# Reading an antibody interface on a DUF5348 protein

A glutamate sits in a loop at one end of this site, with side chains from both antibody chains gathered around it. Nearby are a tyrosine and a phenylalanine on the target's strands, and beyond them a largely acidic patch. The target is a DUF5348 domain-containing protein from Paenibacillaceae, possibly just one domain of it, and the binder is an antibody Fv.

Target sequence: MKRQKTVIEGRVAYDVENDEWVMYIEDGFVYMGDLYAAVNRRLAAAGEPPLVAGDELEVKLRRAGTG

Starting Fv: VH: EVQLVESGGGLVQPGGSLRLSCAASGFTFGSFLAHWVRQAPGKGLEWVASISKSGSKTYYADSVKGRFTISADTSKNTAYLQMNSLRAEDTAVYYCARGDGPYGLAYWGQGTLVTVSS VL: DIQMTQSPSSLSASVGDRVTITCRASQSRFIIVAWYQQKPGKAPKLLIYSNTNLQSGVPSRFSGSRSGTDFTLTISSLQPEDFATYYCQQAQSPPKTFGQGTKVEIK

Structure prediction before any mutation:
């Protein structure tokens, strides 16, 4: 099993000025775009409510296998 | 080249009204996003108002809420600040500014002076 | 609302000095700060966005950093054109409050 590591932590928020969902990260931000919808589809499939402002996400890297 | 030009400042008595305009050029239009920032003589910067990219949401500093209204007309590439019930403490240079949300305000006009005095 | 407390209010420095200006936010994580320079009679100019990113056209002697709730603007080697007033701003969401300003004066 390949080792995972967290490469980004972020807090979900709504950028009210640009009317877009965003993830604030340590020294910046990222607009979520299609990721917002994809996460919510996964949550709905699990019977969970959609993302809300204040939720935190982690992006984890798993390297492709050698060989 | 992106340019912002404010106009509409002047001398007005307490209780009076003024409408400031901020004409923009060099943008691909379809966005209402704009900010007003003021600076009283010899003082620091104070954020006053913002209008969202879609135009559907407006935000105001507590000091002006209920008296000032921000708006924009995308067909004229212009943002406005309607200032009513003006007070002496509203005396300031008013700047319009623009940027993308959390990126900060990359574009500023030259400012227009509003003096509220008897 | 996020409060920004800027210090010092003024400082005197010589050309070539390293200058450091600090803003403290009232909240601890995921805060977005911008830094501006303003010369008398001119509009502010954006220097740093998203805490650490240098705006296009700004000299590399300017840098931004964060440690916890403390946000810092540094000028590594002060130049004659850098004598101005500097402001931080909470740039994340309204109310987009500014710090009180720091006037950098020639010694």
């Amino acid at each position: 099993m390949k080792r995972q590591k967290t490469v980004i932590e972020g807090r979900v928020a709504y950028d009210v000025e640009n009317d877009e969902w965003v993830m604030y990260i340590e020294d910046g931000f990222v607009y979520m775009g299609d990721l917002y919808a994809a996460v919510n589809r996964r949550l709905a499939a699990a019977g969970e409510p959609p993302l809300v402002a204040g939720d935190e996400l982690e992006v984890k890297l798993r390297r492709a296998g050698t060989g | 080249e992106v340019q912002l030009v404010e106009s509409g400042g002047g001398l007005v008595q307490p209780g009076g009204s003024l409408r400031l305009s901020c004409a923009a050029s060099g943008f691909t239009f379809g966005s209402f996003l704009a900010h007003w920032v003021r600076q009283a003589p010899g003082k620091g910067l104070e954020w006053v108002a913002s209008i969202s990219k879609s135009g559907s949401k407006t935000y105001y500093a507590d000091s002006v809420k209920g008296r000032f209204t921000i708006s924009a007309d995308t067909s004229k590439n212009t943002a406005y600040l309607q200032m009513n019930s003006l007070r002496a403490e509203d005396t300031a240079v008013y700047y319009c500014a623009r940027g993308d949300g959390p990126y900060g305000l990359a574009y500023w006009g030259q400012g227009t002076l509003v003096t509220v005095s008897s | 609302d996020i409060q920004m407390t800027q210090s010092p209010s003024s400082l005197s420095a010589s050309v070539g000095d390293r200058v450091t200006i600090t803003c403290r936010a009232s909240q601890s994580r995921f805060i977005i700060v911008a830094w501006y320079q303003q010369k008398p009679g001119k509009a502010p100019k954006l220097l740093i966005y998203s805490n650490t990113n240098l705006q296009s056209g700004v000299p590399s002697r300017f840098s931004g950093s964060r440690s916890g709730t403390d946000f810092t603007l540094t000028i590594s080697s002060l130049q004659p054109e850098d004598f101005a007033t500097y402001y931080c701003q909470q740039a994340q969401s309204p109310p987009k409050t500014f710090g009180q300003g720091t006037k950098v004066e020639i010694k």

Every structure and every effect on binding here comes from computation, with nothing measured at the bench. HC and LC mark the binder's heavy and light chains, each numbered sequentially, and unprefixed residues belong to the target. Each candidate is built on and compared with the reference, meaning the best design so far.

## CDR-L3 and the Y24 strand

Computationally, the candidate carrying HC S52A, HC K57N and LC Q92D binds less well than the reference. In the starting CDR-H2, HC S52 rests against E17 and HC K57 forms a salt bridge with D19. In CDR-L3, LC Q92 lies against Y24 and shares a backbone hydrogen bond with it. The candidate has no reliable pose, so its contacts are unknown. Adding an aspartate near an already acidic surface may be costly, but any of the mutations could be responsible.

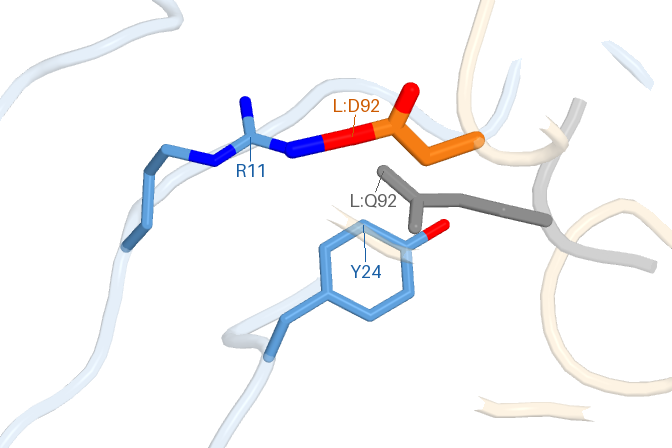
LC Q92D beside R11 and Y24, with the old side chain gray, the new one orange and target residues blue. The close-ups each come from a single predicted structure, whose polar contacts are dashed; the description keeps to bonds found in a majority of the models.

HC Y59F, LC I32T and LC Q92P, placed in the reference, shift predicted binding unfavorably. HC Y59 originally touches V16, while LC I32 in CDR-L1 covers Y24 and G28. The new arrangement is uncertain. Threonine makes a greasy contact more polar and proline constrains the backbone, so both could disturb the fit around Y24.

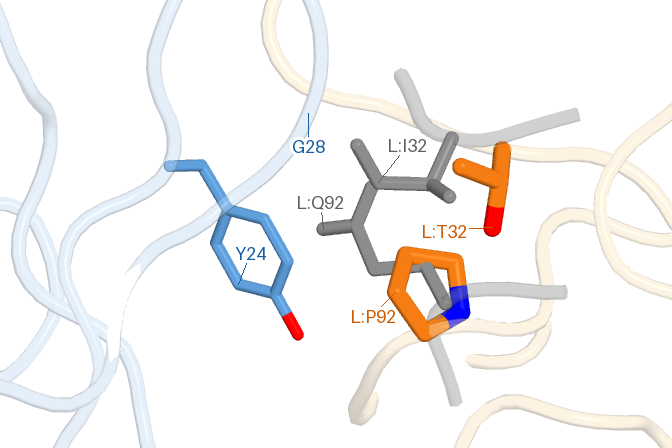
LC I32T and LC Q92P with Y24 and G28.

LC N53Q with LC Q92Y is expected to weaken binding greatly. LC N53 in CDR-L2 only grazes D27, which makes the bulky tyrosine the more tempting suspect: it may not fit where glutamine meets Y24. Without a trustworthy pose, that remains a guess.

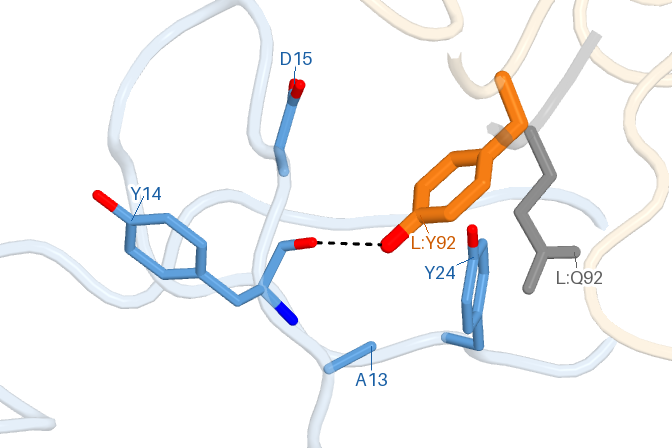
LC Q92Y with A13, Y14, D15 and Y24.

## CDR-L1 on the strands, CDR-H2 on the loop

In the HC D100E, LC F30L and LC T52W candidate, the modelled interaction is much weaker. The ring of LC F30 normally spreads across E9, G10, R11, Y24, I25 and E26, spanning neighboring strands. LC T52 sits against D27, and HC D100 in CDR-H3 just brushes N18. No dependable complex emerges. Leucine plausibly covers the strands less well than a flat ring, and tryptophan may crowd D27.

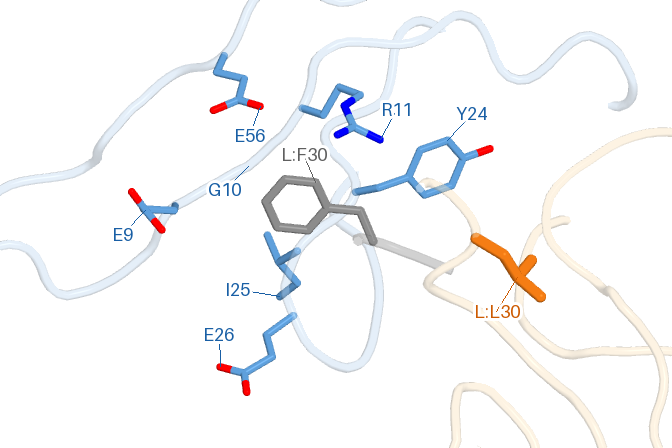
LC F30L, overlaid on the reference pose, near E9, G10, R11, Y24, I25 and E26.

Let's talk about HC K53T with HC Y103F. The pair is predicted to hurt binding badly. HC K53 makes a backbone-to-backbone hydrogen bond with E17 and leans on N18, while HC Y103 contacts target F29. A branched threonine might distort that backbone pairing, or the lost tyrosine hydroxyl might matter. The candidate cannot be placed well enough to tell.

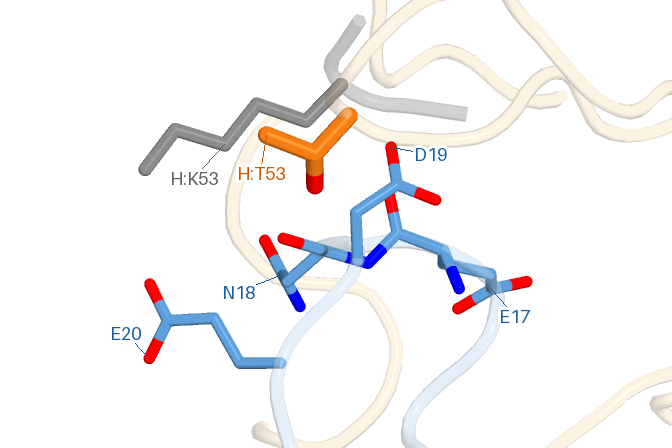
HC K53T, overlaid on the reference pose, with E17, N18, D19 and E20.

In CDR-H2 and CDR-L3, HC K53R and LC K96N together sharply weaken computed binding. Arginine keeps the charge beside N18, but asparagine cannot replace the salt bridge from LC K96 to E17. Losing that countercharge is a reasonable explanation, though the pose is again too doubtful to check.

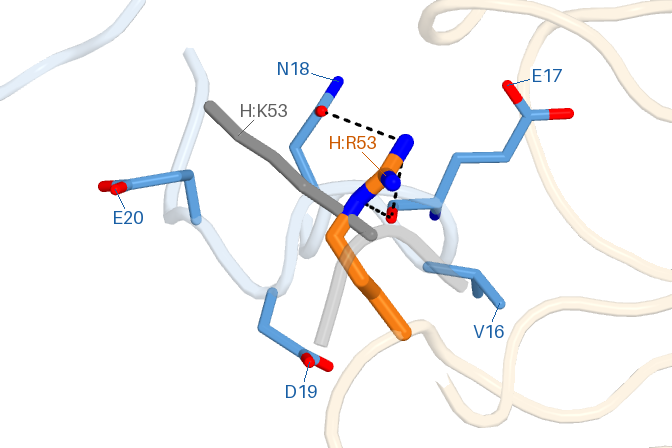
HC K53R beside target residues V16 through E20.

The candidate carrying LC R29K and LC F30Y is computed to bind worse than the reference. LC R29 forms salt bridges with E9 and E56 and a backbone hydrogen bond with R11, despite their like charges. Both mutations look conservative, yet lysine has less reach and fewer ways to hydrogen bond, and tyrosine needs room for its hydroxyl. Either could matter, as the new contacts are unresolved.

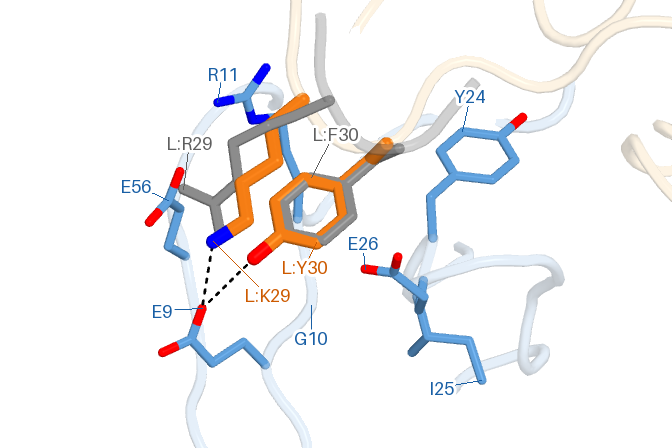
LC R29K and LC F30Y near E9, R11, Y24, E26 and E56.

## The side chains around E17

Putting HC L33S, LC I32V and LC K96R into the reference shifts predicted binding favorably. In CDR-H1, HC L33 merely touches E17, whereas serine also hydrogen bonds to it. LC R96 preserves the salt bridge to E17, and LC V32 keeps Y24 while letting go of G28.

The pose moves too. HC D100 gains a backbone hydrogen bond with E17 and a hydrogen bond with N18, while HC S54 loses its backbone bond with D19 and LC R29 loses its salt bridges. Giving a carboxylate a polar neighbor makes chemical sense, but the serine's contribution is not isolated. All three mutations carry forward.

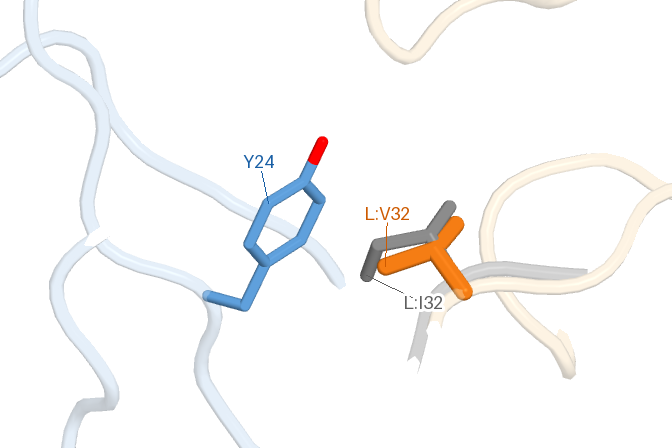
LC I32V beside Y24, with the previous binder overlaid on the new pose.

HC S33I, HC D100G and LC F30Y are expected to weaken binding severely. Isoleucine removes the hydroxyl that bonds to E17, glycine removes the side chain that bonds to N18, and tyrosine alters the ring now resting on R11 and Y24. No convincing pose results, perhaps because both ends of the interface are disturbed at once.

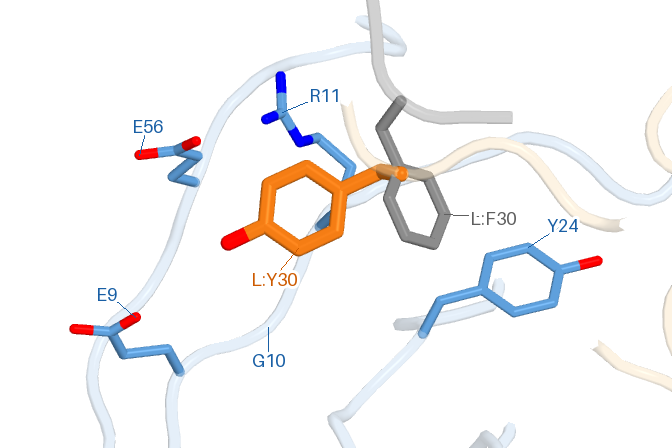
LC F30Y, overlaid on the reference pose, with E9, G10, R11, Y24 and E56.

## The V16 edge

In the HC K57V and LC Q92N candidate, the predicted interaction is stronger. HC V57 trades the lysine's salt bridge with D19 for nonpolar contact with V16. LC Q92 only skims A13 and Y14 in the shifted reference, and the shorter asparagine recovers the packing and backbone hydrogen bond with Y24.

Elsewhere, LC R29 gains salt bridges with E9 and E26, and LC F30 reaches E9 again. E17 loses its backbone bond with HC D100 and its packing against LC R96, although that salt bridge stays. Both mutations join the reference, with the credit undivided.

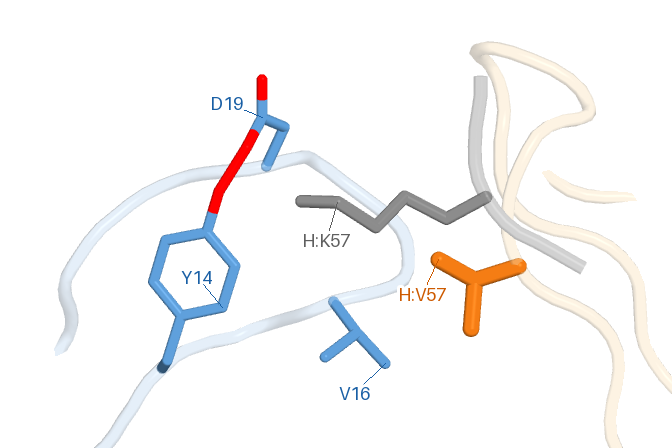
HC K57V with Y14, V16 and D19.

Now consider HC Y59S on its own. It helps predicted binding and is kept. The tyrosine lies against V16, whereas serine makes no lasting contact with the target, so the contacts do not explain the gain. Evidently a side chain can touch the target without being the best choice for its position.

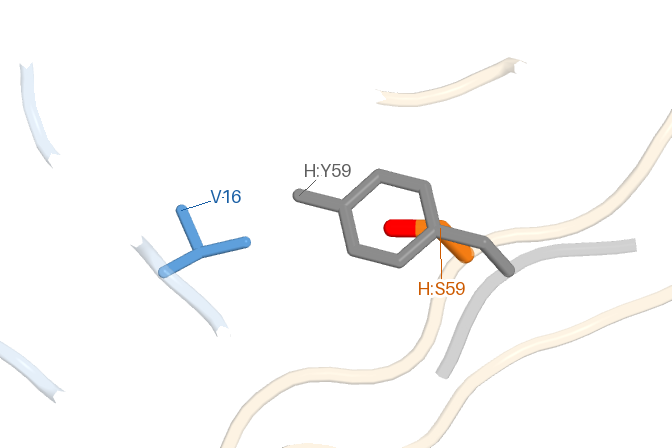
HC Y59S beside V16.

## CDR-H3 and the loop

In CDR-H1 and CDR-H3, HC S33T, HC D100L and HC P102A greatly weaken modelled binding. Threonine keeps a hydroxyl but hardly reaches E17, and the hydrogen bond disappears. HC L100 packs against N18 and makes backbone hydrogen bonds with N18 and Y31. HC A102 holds target F29 but loses the proline's contact with Y24.

New contacts appear, including a hydrogen bond from HC S50 to E17. However, the backbone bonds from HC G101 to E17 and from LC R29 to R11 go, and LC F30 leaves E26. The replacements apparently do not make up for the original fit.

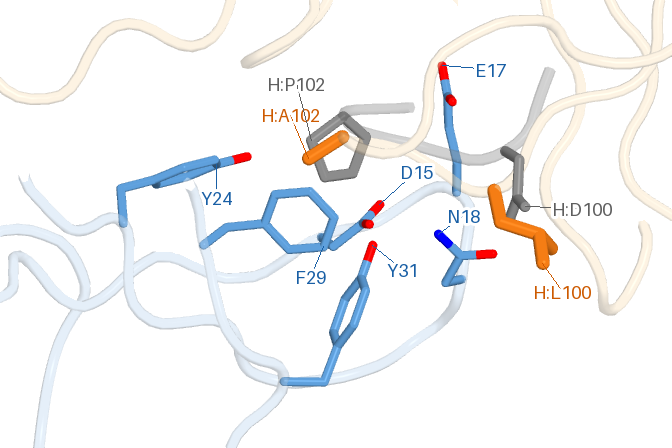
HC P102A and HC D100L near E17, N18, Y24, F29 and Y31.

Computationally, the candidate carrying only HC G99K binds far worse than the reference. Glycine scarcely touches E17, and lysine packs against it and forms a salt bridge, which looks attractive on paper. HC S50 also gains a hydrogen bond to E17. But HC S33 and HC G101 lose theirs, and HC D100 loses its bond to N18. The likely lesson is that a long side chain here disrupts a polar network worth more than the added charge pair.

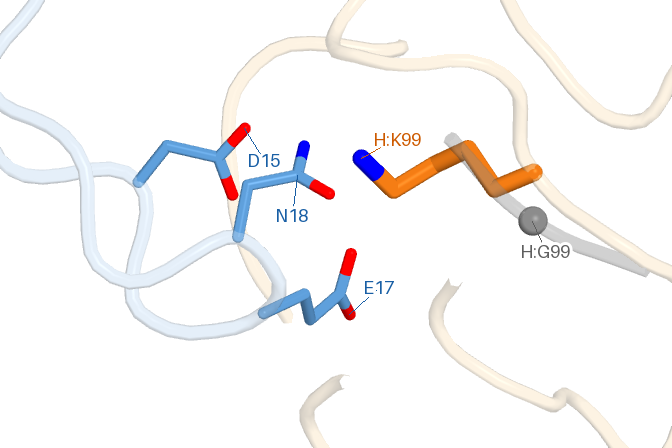
HC G99K with D15, E17 and N18.

## The flanks at R11 and V16

HC V57M, LC F30D and LC P94F, introduced into the reference, shift predicted binding steeply downward. Methionine loses steady contact with V16, while LC F94 touches V16 as the proline does. LC D30 gains a salt bridge with R11 but gives up the rest of the ring's broad footprint, and neighboring LC R29 loses its bonds to E9, R11 and E26. A new charge pair seems a poor exchange for that coverage, although the other mutations may contribute.

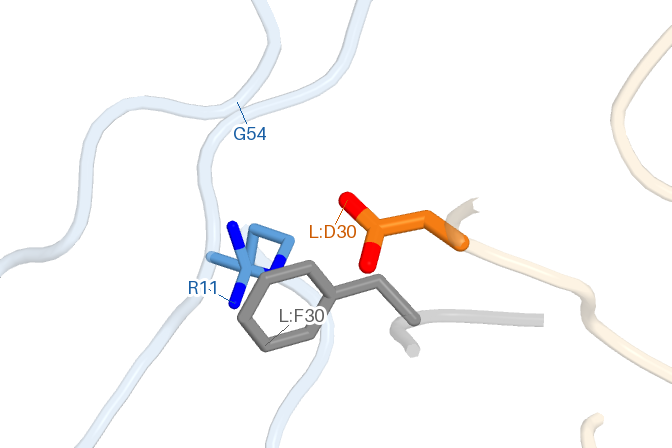
LC F30D with R11 and G54, with the reference binder overlaid on the new pose.

HC V57S is expected to leave binding about as it is. Serine makes only glancing contact with V16 and D19, and HC S54 picks up a hydrogen bond to D19, which may offset the lost valine packing. This position therefore does not seem to require a hydrophobic residue. The reference keeps valine.

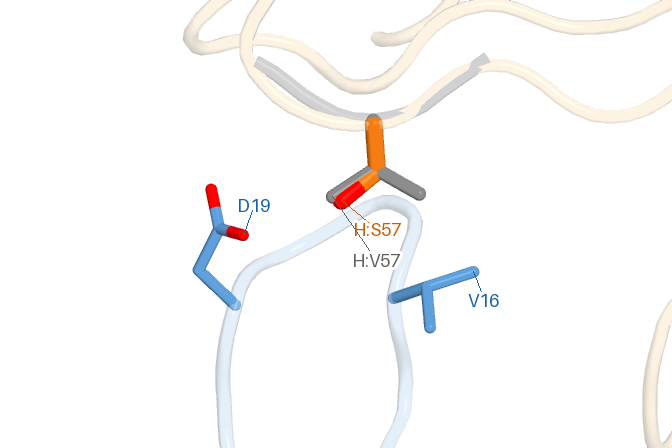
HC V57S with V16 and D19.

In the HC S33A and LC F30G candidate, the computed interaction is far weaker. Alanine still touches E17 but lacks the serine's hydrogen bond, and glycine leaves only a faint contact with R11. LC R29 loses its salt bridges, and LC V32 slips off G28. Gains elsewhere, such as HC P102 against Y31, do not compensate. Both the missing hydroxyl and the missing ring are plausible causes.

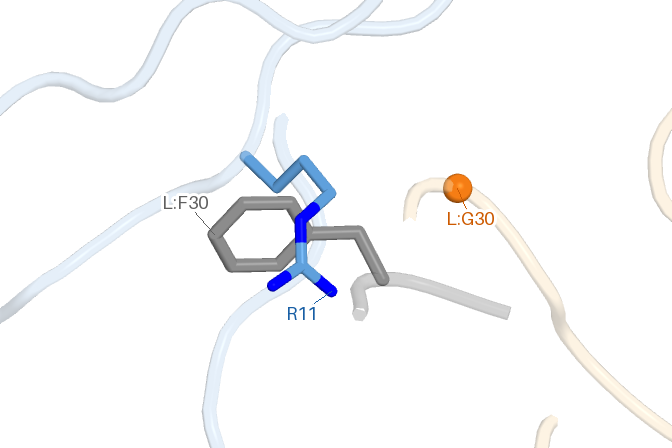
LC F30G beside R11, with the reference binder overlaid on the new pose.

## The interface as a whole

The best design carries HC L33S, HC K57V, HC Y59S, LC I32V, LC Q92N and LC K96R. It is predicted to bind far better than the start, with moderate confidence in the modelled interface.

Final Fv: VH: EVQLVESGGGLVQPGGSLRLSCAASGFTFGSFSAHWVRQAPGKGLEWVASISKSGSVTSYADSVKGRFTISADTSKNTAYLQMNSLRAEDTAVYYCARGDGPYGLAYWGQGTLVTVSS VL: DIQMTQSPSSLSASVGDRVTITCRASQSRFIVVAWYQQKPGKAPKLLIYSNTNLQSGVPSRFSGSRSGTDFTLTISSLQPEDFATYYCQQANSPPRTFGQGTKVEIK

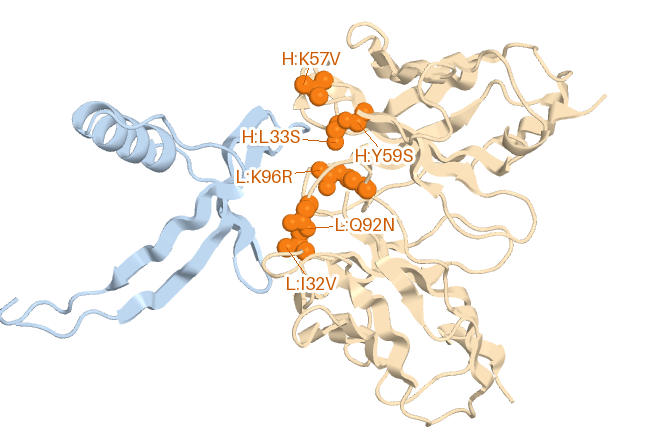
The final complex, with the target pale blue, the binder pale orange and side chains that differ from the start as orange spheres.

The predictions favor a compact polar pocket around E17, with hydrogen bonds from HC S33, HC H35 and the backbones of HC K53 and HC G101, and a positive charge from LC R96. HC D100 holds the adjacent N18. Leave room at HC G99, where lysine is costly despite its salt bridge.

On the strands, they favor a flat, nonpolar ring at LC F30, with LC V32 and the small neutral amide of LC N92 against Y24. HC P102 bridges Y24 and target F29, the latter also covered by HC Y103. LC R29 and framework residue LC R66 supply positive charge for the patch of E9, E26 and D27, while LC N51 hydrogen bonds to D27.

The V16 edge looks more forgiving, accepting valine or serine at HC position 57 and preferring serine to tyrosine at HC position 59. Every candidate that replaces LC F30 or HC S33 fares worse, though always alongside other mutations. The predictions favor keeping both, and avoiding new charge pairs that come at the expense of broad packing or the hydrogen bonds around E17.